User: A phenylalanine in a loop stands out at this site on the UspA domain-containing protein from Natrialbaceae. How does my minibinder meet it?

Target: MVIIAAVDQTEPNDDVVREGRRLADAFGAPLHVVHALDRSTFIELERGQVEDEGETVPLEEVRGMGQTIASEALERIGVEGTPVGLVGEPAEEIIDYADRNDASHIVLGGRSRSPVGKALFGSVTQSVLLNTSRPVVSVHNEEA

Starting binder: MSDFELFILGGKVFVVVPFTDKKTGRRIIIYLPYDDNLSEAKLERNRENFKEVLRVLEEEYER

Predicted starting complex, target first:
Amino acid sequence: MVIIAAVDQTEPNDDVVREGRRLADAFGAPLHVVHALDRSTFIELERGQVEDEGETVPLEEVRGMGQTIASEALERIGVEGTPVGLVGEPAEEIIDYADRNDASHIVLGGRSRSPVGKALFGSVTQSVLLNTSRPVVSVHNEEA
Amino acid sequence: MSDFELFILGGKVFVVVPFTDKKTGRRIIIYLPYDDNLSEAKLERNRENFKEVLRVLEEEYER
């Protein structure tokens, strides 16, 4: 049983990781911090362009970048956890990883200005909510 | 406390449990998938899962 915290490269991951560590401690479970990256996103980040047809991308480099993003999030917070890079469509890979590791909770960032019923989710969080049978934790990231 | 707060997204139903981390002040919301085609046994399991979340988090989080 593990707690999975899924981090995004472009927004504050610190609260997701911090609360992920707090939940892992409360449930007595290990924390896995994951970042899933597909090929087109990797190319966009490396080159500042969209992937064109026929382009070859080494899968290990994509996985390695994801793992580095997760590792850096853990280091910024200074907490223990296992950094994991995943390759593919982010929501699908997060759900698959959670199923393979029997995750008790999936922790993601949320964008909500109200307690309940007015939550705004990014596409990854919404897709995970719709397609997982596991509890999902949304961490509200206050701007300021 | 027989009442749950429910959240519906794309036809899927969740029990929603908001918490505030006592140490960080950070607000979190836990979405527990809720199958509304439930037998009595599954409804009881959902209640036990809800109680377990409350029991585990009460020391470090506040509702």

Model: All structures and binding outcomes here are computed, not measured. That residue, target F121, touches binder F7 and Y31. The binder's third strand pairs with target V136, S138 and H140, while its helix lies against target R22, L23, A26 and F27.

User: Binder R27, on the third strand, packs against target H140 and shares a backbone hydrogen bond with it. What does R27K do?

Model: Predicted binding is unchanged. Lysine loses the packing but keeps the backbone bond, which probably matters more.

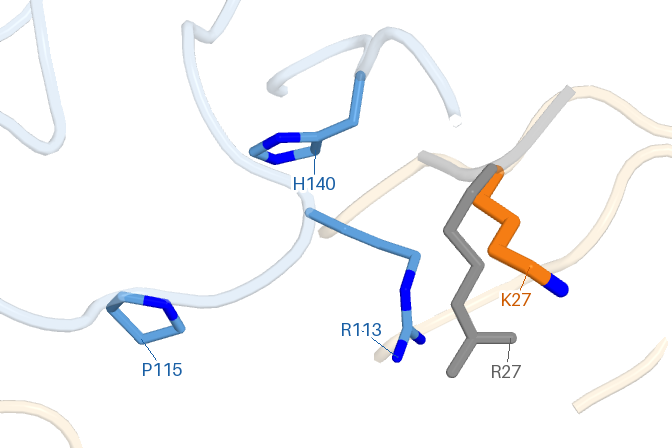
R27K near target R113, P115 and H140, with the old side chain gray, the new one orange and target residues blue. In every panel, a dashed line is a polar contact in that particular model; only those that persist from model to model count as bonds in the text.

User: On the second strand, binder K12 hydrogen-bonds to the backbone of target L129, L130 and T132. What about K12R?

Model: The mutation leaves predicted binding unchanged. Arginine makes the same bonds, so either long, positive donor seems to suit these backbone oxygens.

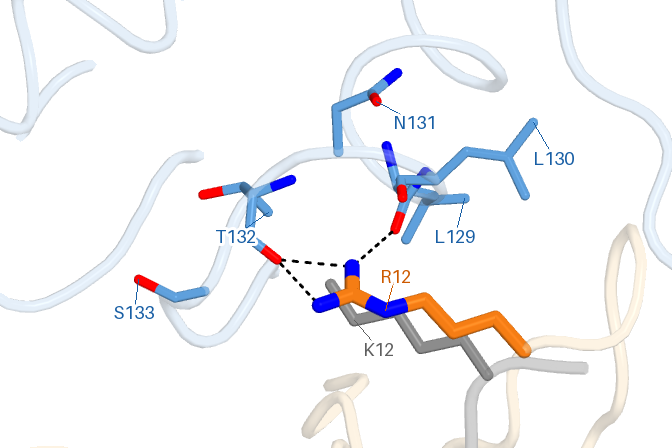
K12R beside target L129, L130 and T132.

User: Binder I29 pairs with the backbone of target S138 and leans on H140. How does I29T fare?

Model: Predicted binding holds steady. Threonine preserves the pairing and trades packing on H140 for a hydrogen bond, apparently an even exchange.

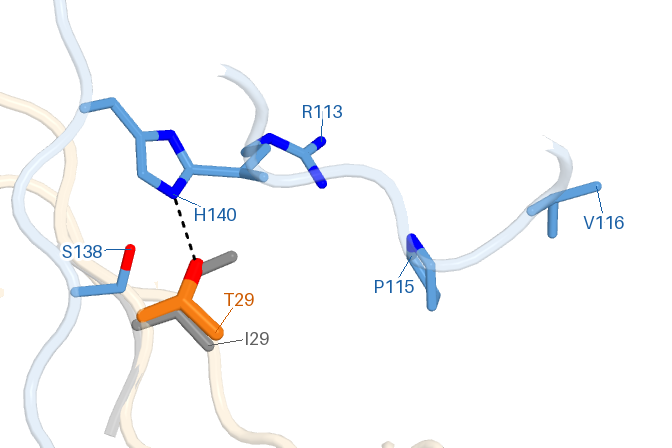
I29T with target S138 and H140.

User: Binder R26, early in the third strand, forms a salt bridge with target D15 and touches E19 and V139. And R26A?

Model: There is no change in predicted binding. Alanine touches only E19, suggesting that the salt bridge is dispensable.

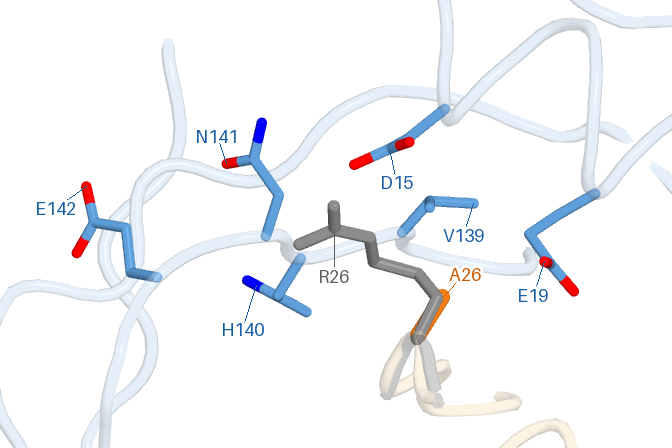
R26A near target D15, E19 and V139.

User: Binder D21, on the second strand, makes a salt bridge with target R22 but sits near the like-charged E19. What follows from D21L?

Model: Predicted binding is reduced. Leucine merely rests against R22, and binder T24 loses its hydrogen bond to E19. Those polar losses may outweigh the relief from repulsion. The starting binder remains the template.

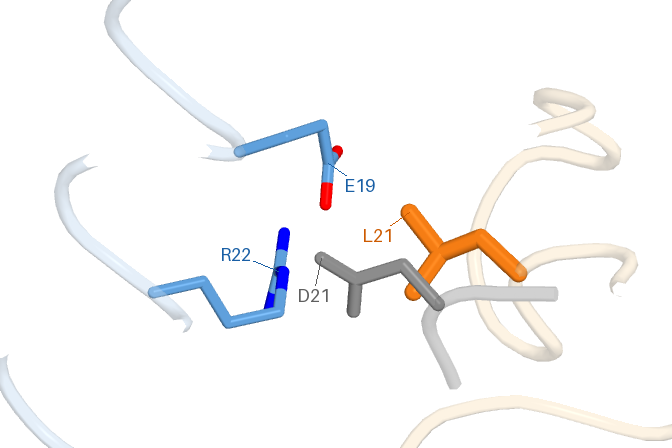
D21L beside target E19 and R22.

User: In the helix, binder L57 packs against target F27. What happens with L57Y?

Model: Predicted binding is improved, and this design becomes the template. Tyrosine lies against target E19, R22 and L23 and hydrogen-bonds to E19. A ring tipped with a hydroxyl likely suits this partly greasy, partly charged patch. The pose also shifts: binder R45 gains a salt bridge with target D102, while binder D21 loses its own with R22.

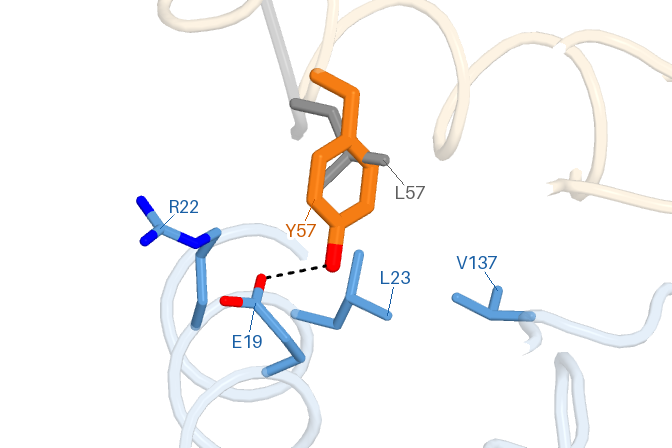
L57Y with target E19, R22 and L23, the old binder laid onto the new pose.

User: Binder D36 sits in a loop, with no lasting target contact. Does D36P matter?

Model: Predicted binding stays the same. Proline makes no lasting contact either, which may explain the tolerance, though neighboring D35 now touches target S133.

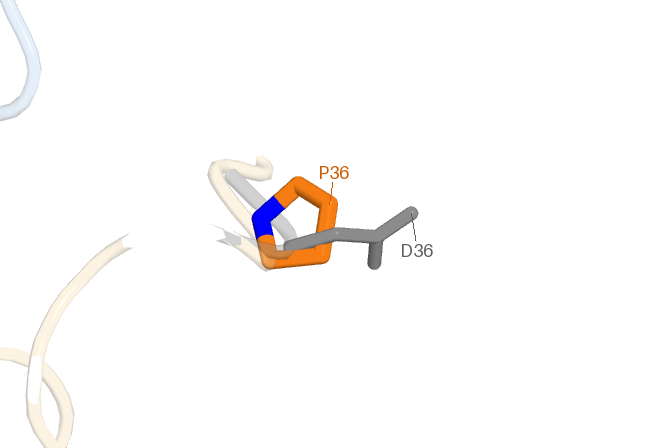
D36P, with no target residue close enough to draw.

User: In this template, helix residue N49 touches target S104 and hydrogen-bonds to its backbone. How about N49F?

Model: This design has reduced predicted binding. The ring reaches target F27, H105 and P135, but the hydrogen bond is gone and binder V53 loses touch with target L23 and H105. The added bulk may nudge the helix out of place.

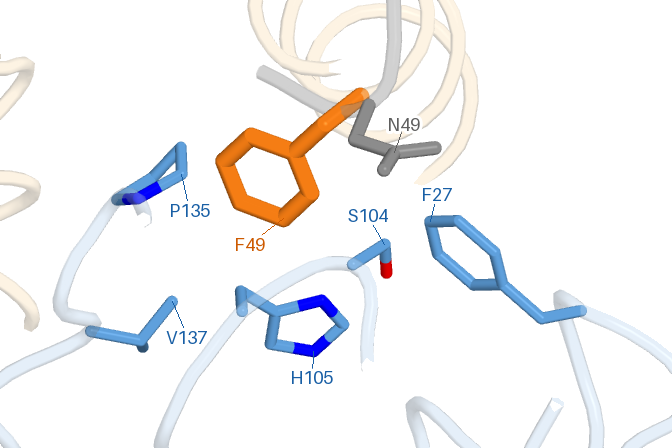
N49F among target F27, S104, H105 and P135.

User: Binder R26 now forms salt bridges with target D15 and E19, close to the positive R18. What does R26A do here?

Model: Again, predicted binding is unchanged. Alanine only grazes target D15 and H140. Perhaps the arginine's attractions were partly offset by repulsion.

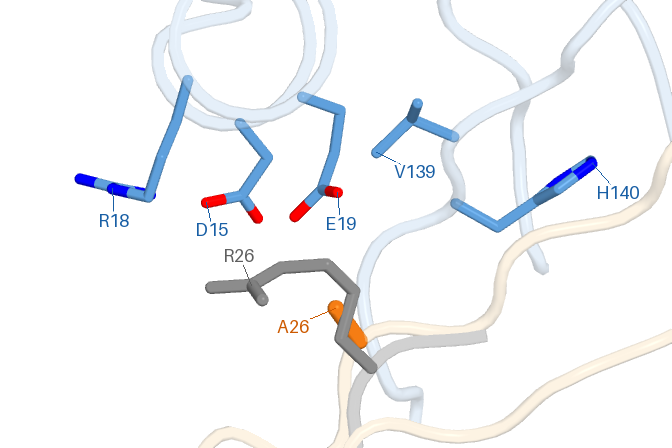
R26A near target D15, R18, E19 and H140.

User: Binder R27 now holds target H140 through the backbone alone. What about R27M?

Model: Predicted binding does not move. Methionine keeps that bond and adds packing on target R113 and H140. As with lysine, the backbone seems to do the work.

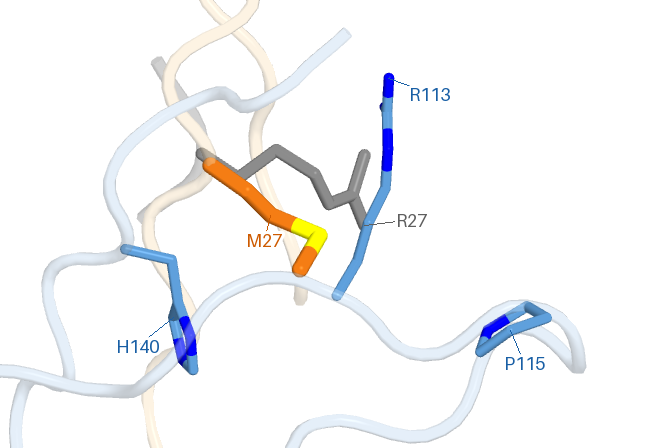
R27M beside target R113 and H140.

User: Binder Y31 pairs with the backbone of target V136 and packs against F121, L129 and S138. And Y31F?

Model: It makes no difference to predicted binding. Phenylalanine retains all those contacts, so the hydroxyl appears unnecessary.

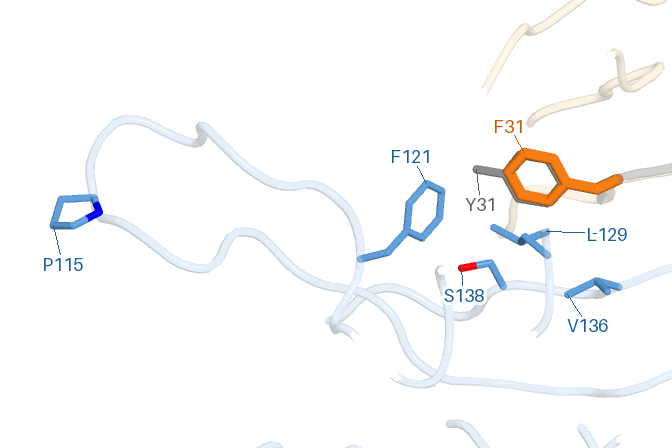
Y31F with target F121, L129, V136 and S138.

User: From the helix, binder V53 touches target L23, F27 and H105. How does V53S fare?

Model: The result is improved predicted binding, so this design is the new template, carrying L57Y+V53S. Serine gives up L23 and F27 but hydrogen-bonds to H105, and binder I30 now packs against target V137. A small polar side chain probably satisfies the histidine and lets the neighboring strand settle.

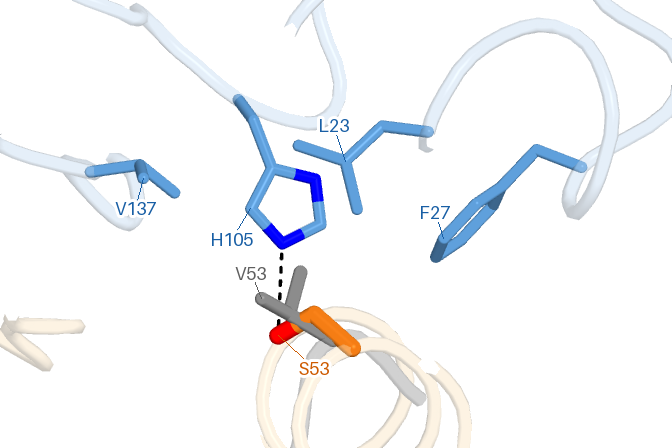
V53S among target L23, F27 and H105.

User: What if binder I30, on the third strand against target V137, is shortened by I30V?

Model: Predicted binding remains level. Valine still reaches V137, so a slightly smaller branched side chain seems sufficient.

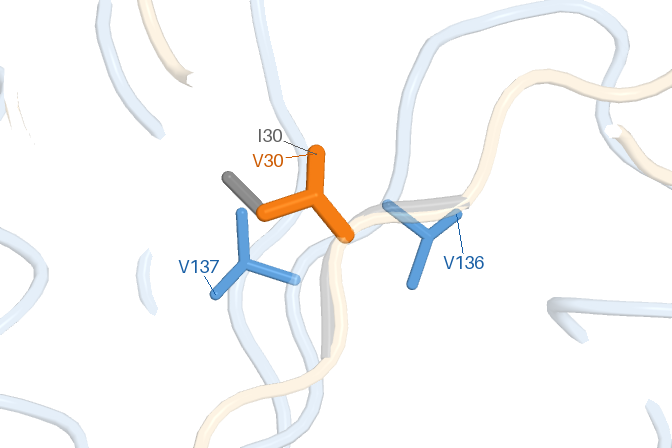
I30V beside target V136 and V137.

User: And I30W, at that same contact with target V137?

Model: Predicted binding is greatly reduced. Tryptophan touches target H105 and P135 as well as V137, while binder Y31 loses its packing on V136 and binder N49 its packing on S104. Since isoleucine and valine both fit, the large ring probably crowds the space and disturbs its neighbors.

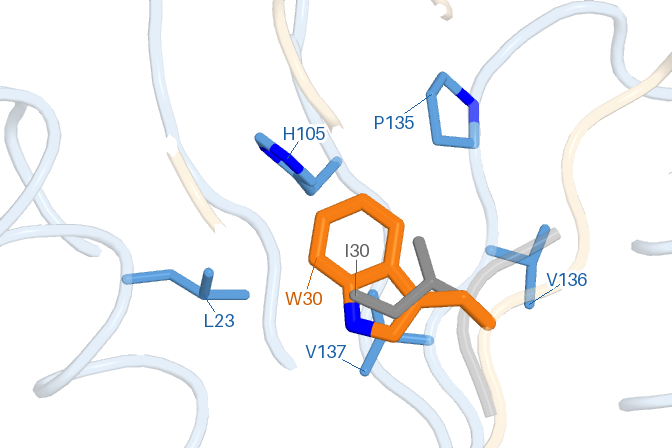
I30W against target H105, P135 and V137.

User: Binder E52, in the helix, rests on target F27. What does E52R do?

Model: Reversing the charge leaves predicted binding unchanged. Arginine still touches F27 and adds a hydrogen bond to the backbone of target A26, so charge seems unimportant here.

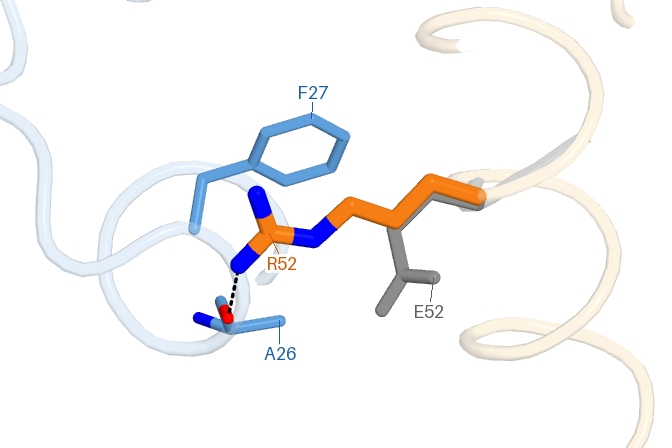
E52R near target A26 and F27.

User: On the first strand, binder L9 packs against target Q126, L129 and L130. How about L9I?

Model: No change shows in predicted binding. Isoleucine loses L129 but keeps the other two, and binder F14 and Y31 may cover that leucine well enough.

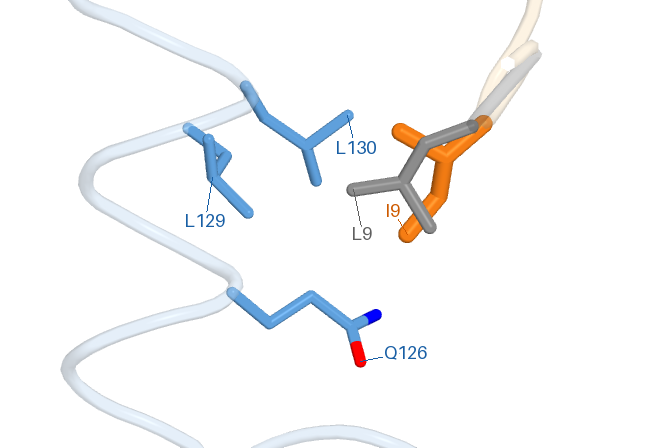
L9I with target Q126, L129 and L130.

User: Back at binder E52, against target F27, what comes of E52L?

Model: Predicted binding is unaffected. Leucine also touches F27. Acidic, basic and nonpolar residues fare alike, suggesting that this contact asks little of the side chain.

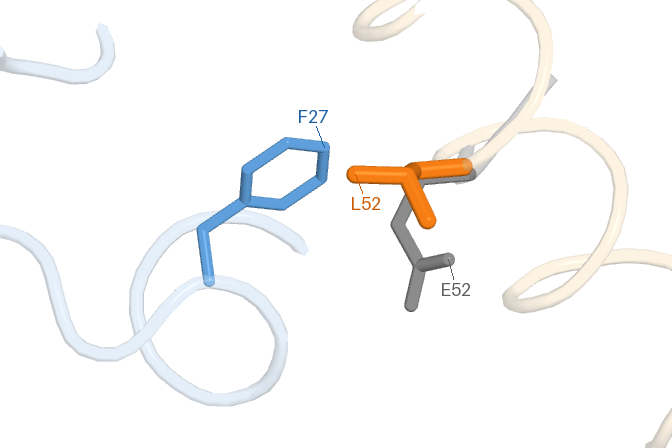
E52L beside target F27.

User: Binder Y31 now packs against target F121, L129 and V136. What about Y31L?

Model: For this design, predicted binding is unchanged. Leucine loses F121 but keeps L129, V136 and the backbone pairing, so an aromatic ring appears optional.

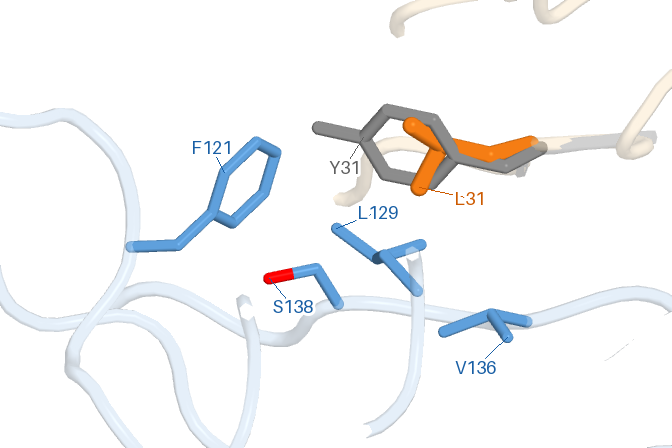
Y31L with target F121, L129 and V136.

User: Binder F50, in the helix, only brushes target H105 and P135. And F50W?

Model: Predicted binding stays where it was. Tryptophan packs against P135, and this more peripheral position presumably has room for it.

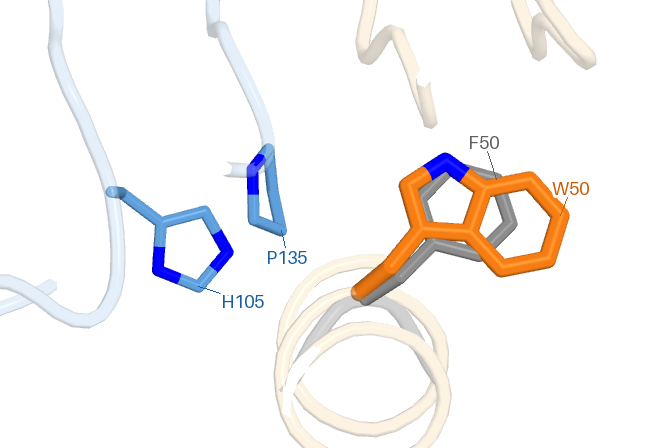
F50W near target H105 and P135.

User: Which design is best overall?

Model: The template with L57Y+V53S. Its predicted binding is greatly improved over the start, and its interface is modelled with confidence.

Final binder: MSDFELFILGGKVFVVVPFTDKKTGRRIIIYLPYDDNLSEAKLERNRENFKESLRVYEEEYER

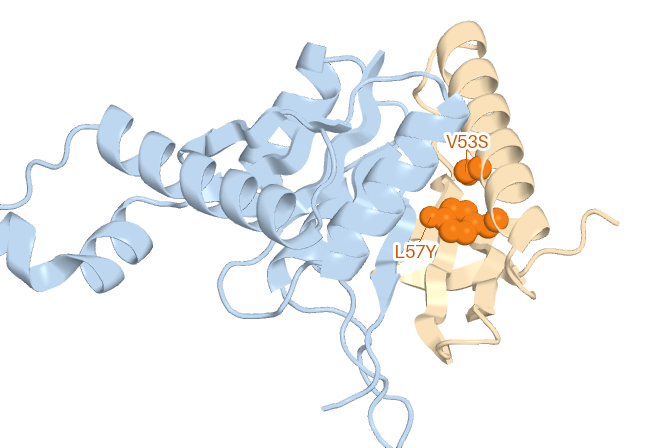
The final complex, with the target pale blue, the binder pale orange and the side chains that differ from the start as orange spheres.

User: What does this target want from a binder?

Model: The predictions favor a strand paired with the target's backbone, with a helix fitted alongside. Binder positions 27, 29 and 31 pair with target H140, S138 and V136 and tolerate several side chains, those at 31 all being largely hydrophobic. Position 30 suits isoleucine or valine against target V137.

Binder F7, L9 and F14 cover the nonpolar patch of target F121, L129 and L130, though only position 9 is varied here. Lysine or arginine at 12 bonds to the backbone nearby.

The predicted gains come from the helix: tyrosine at 57 for target E19, R22 and L23, and serine at 53 for target H105. Both add a hydroxyl that finds a partner, whereas binder positions 26, 36, 50 and 52 seem forgiving.

The predictions argue against tryptophan at 30 above all, then phenylalanine in place of N49 and, in the starting pose, leucine in place of D21. At 30 and 49, larger rings touch more of the target yet reduce predicted binding, so fit appears to count for more than bulk.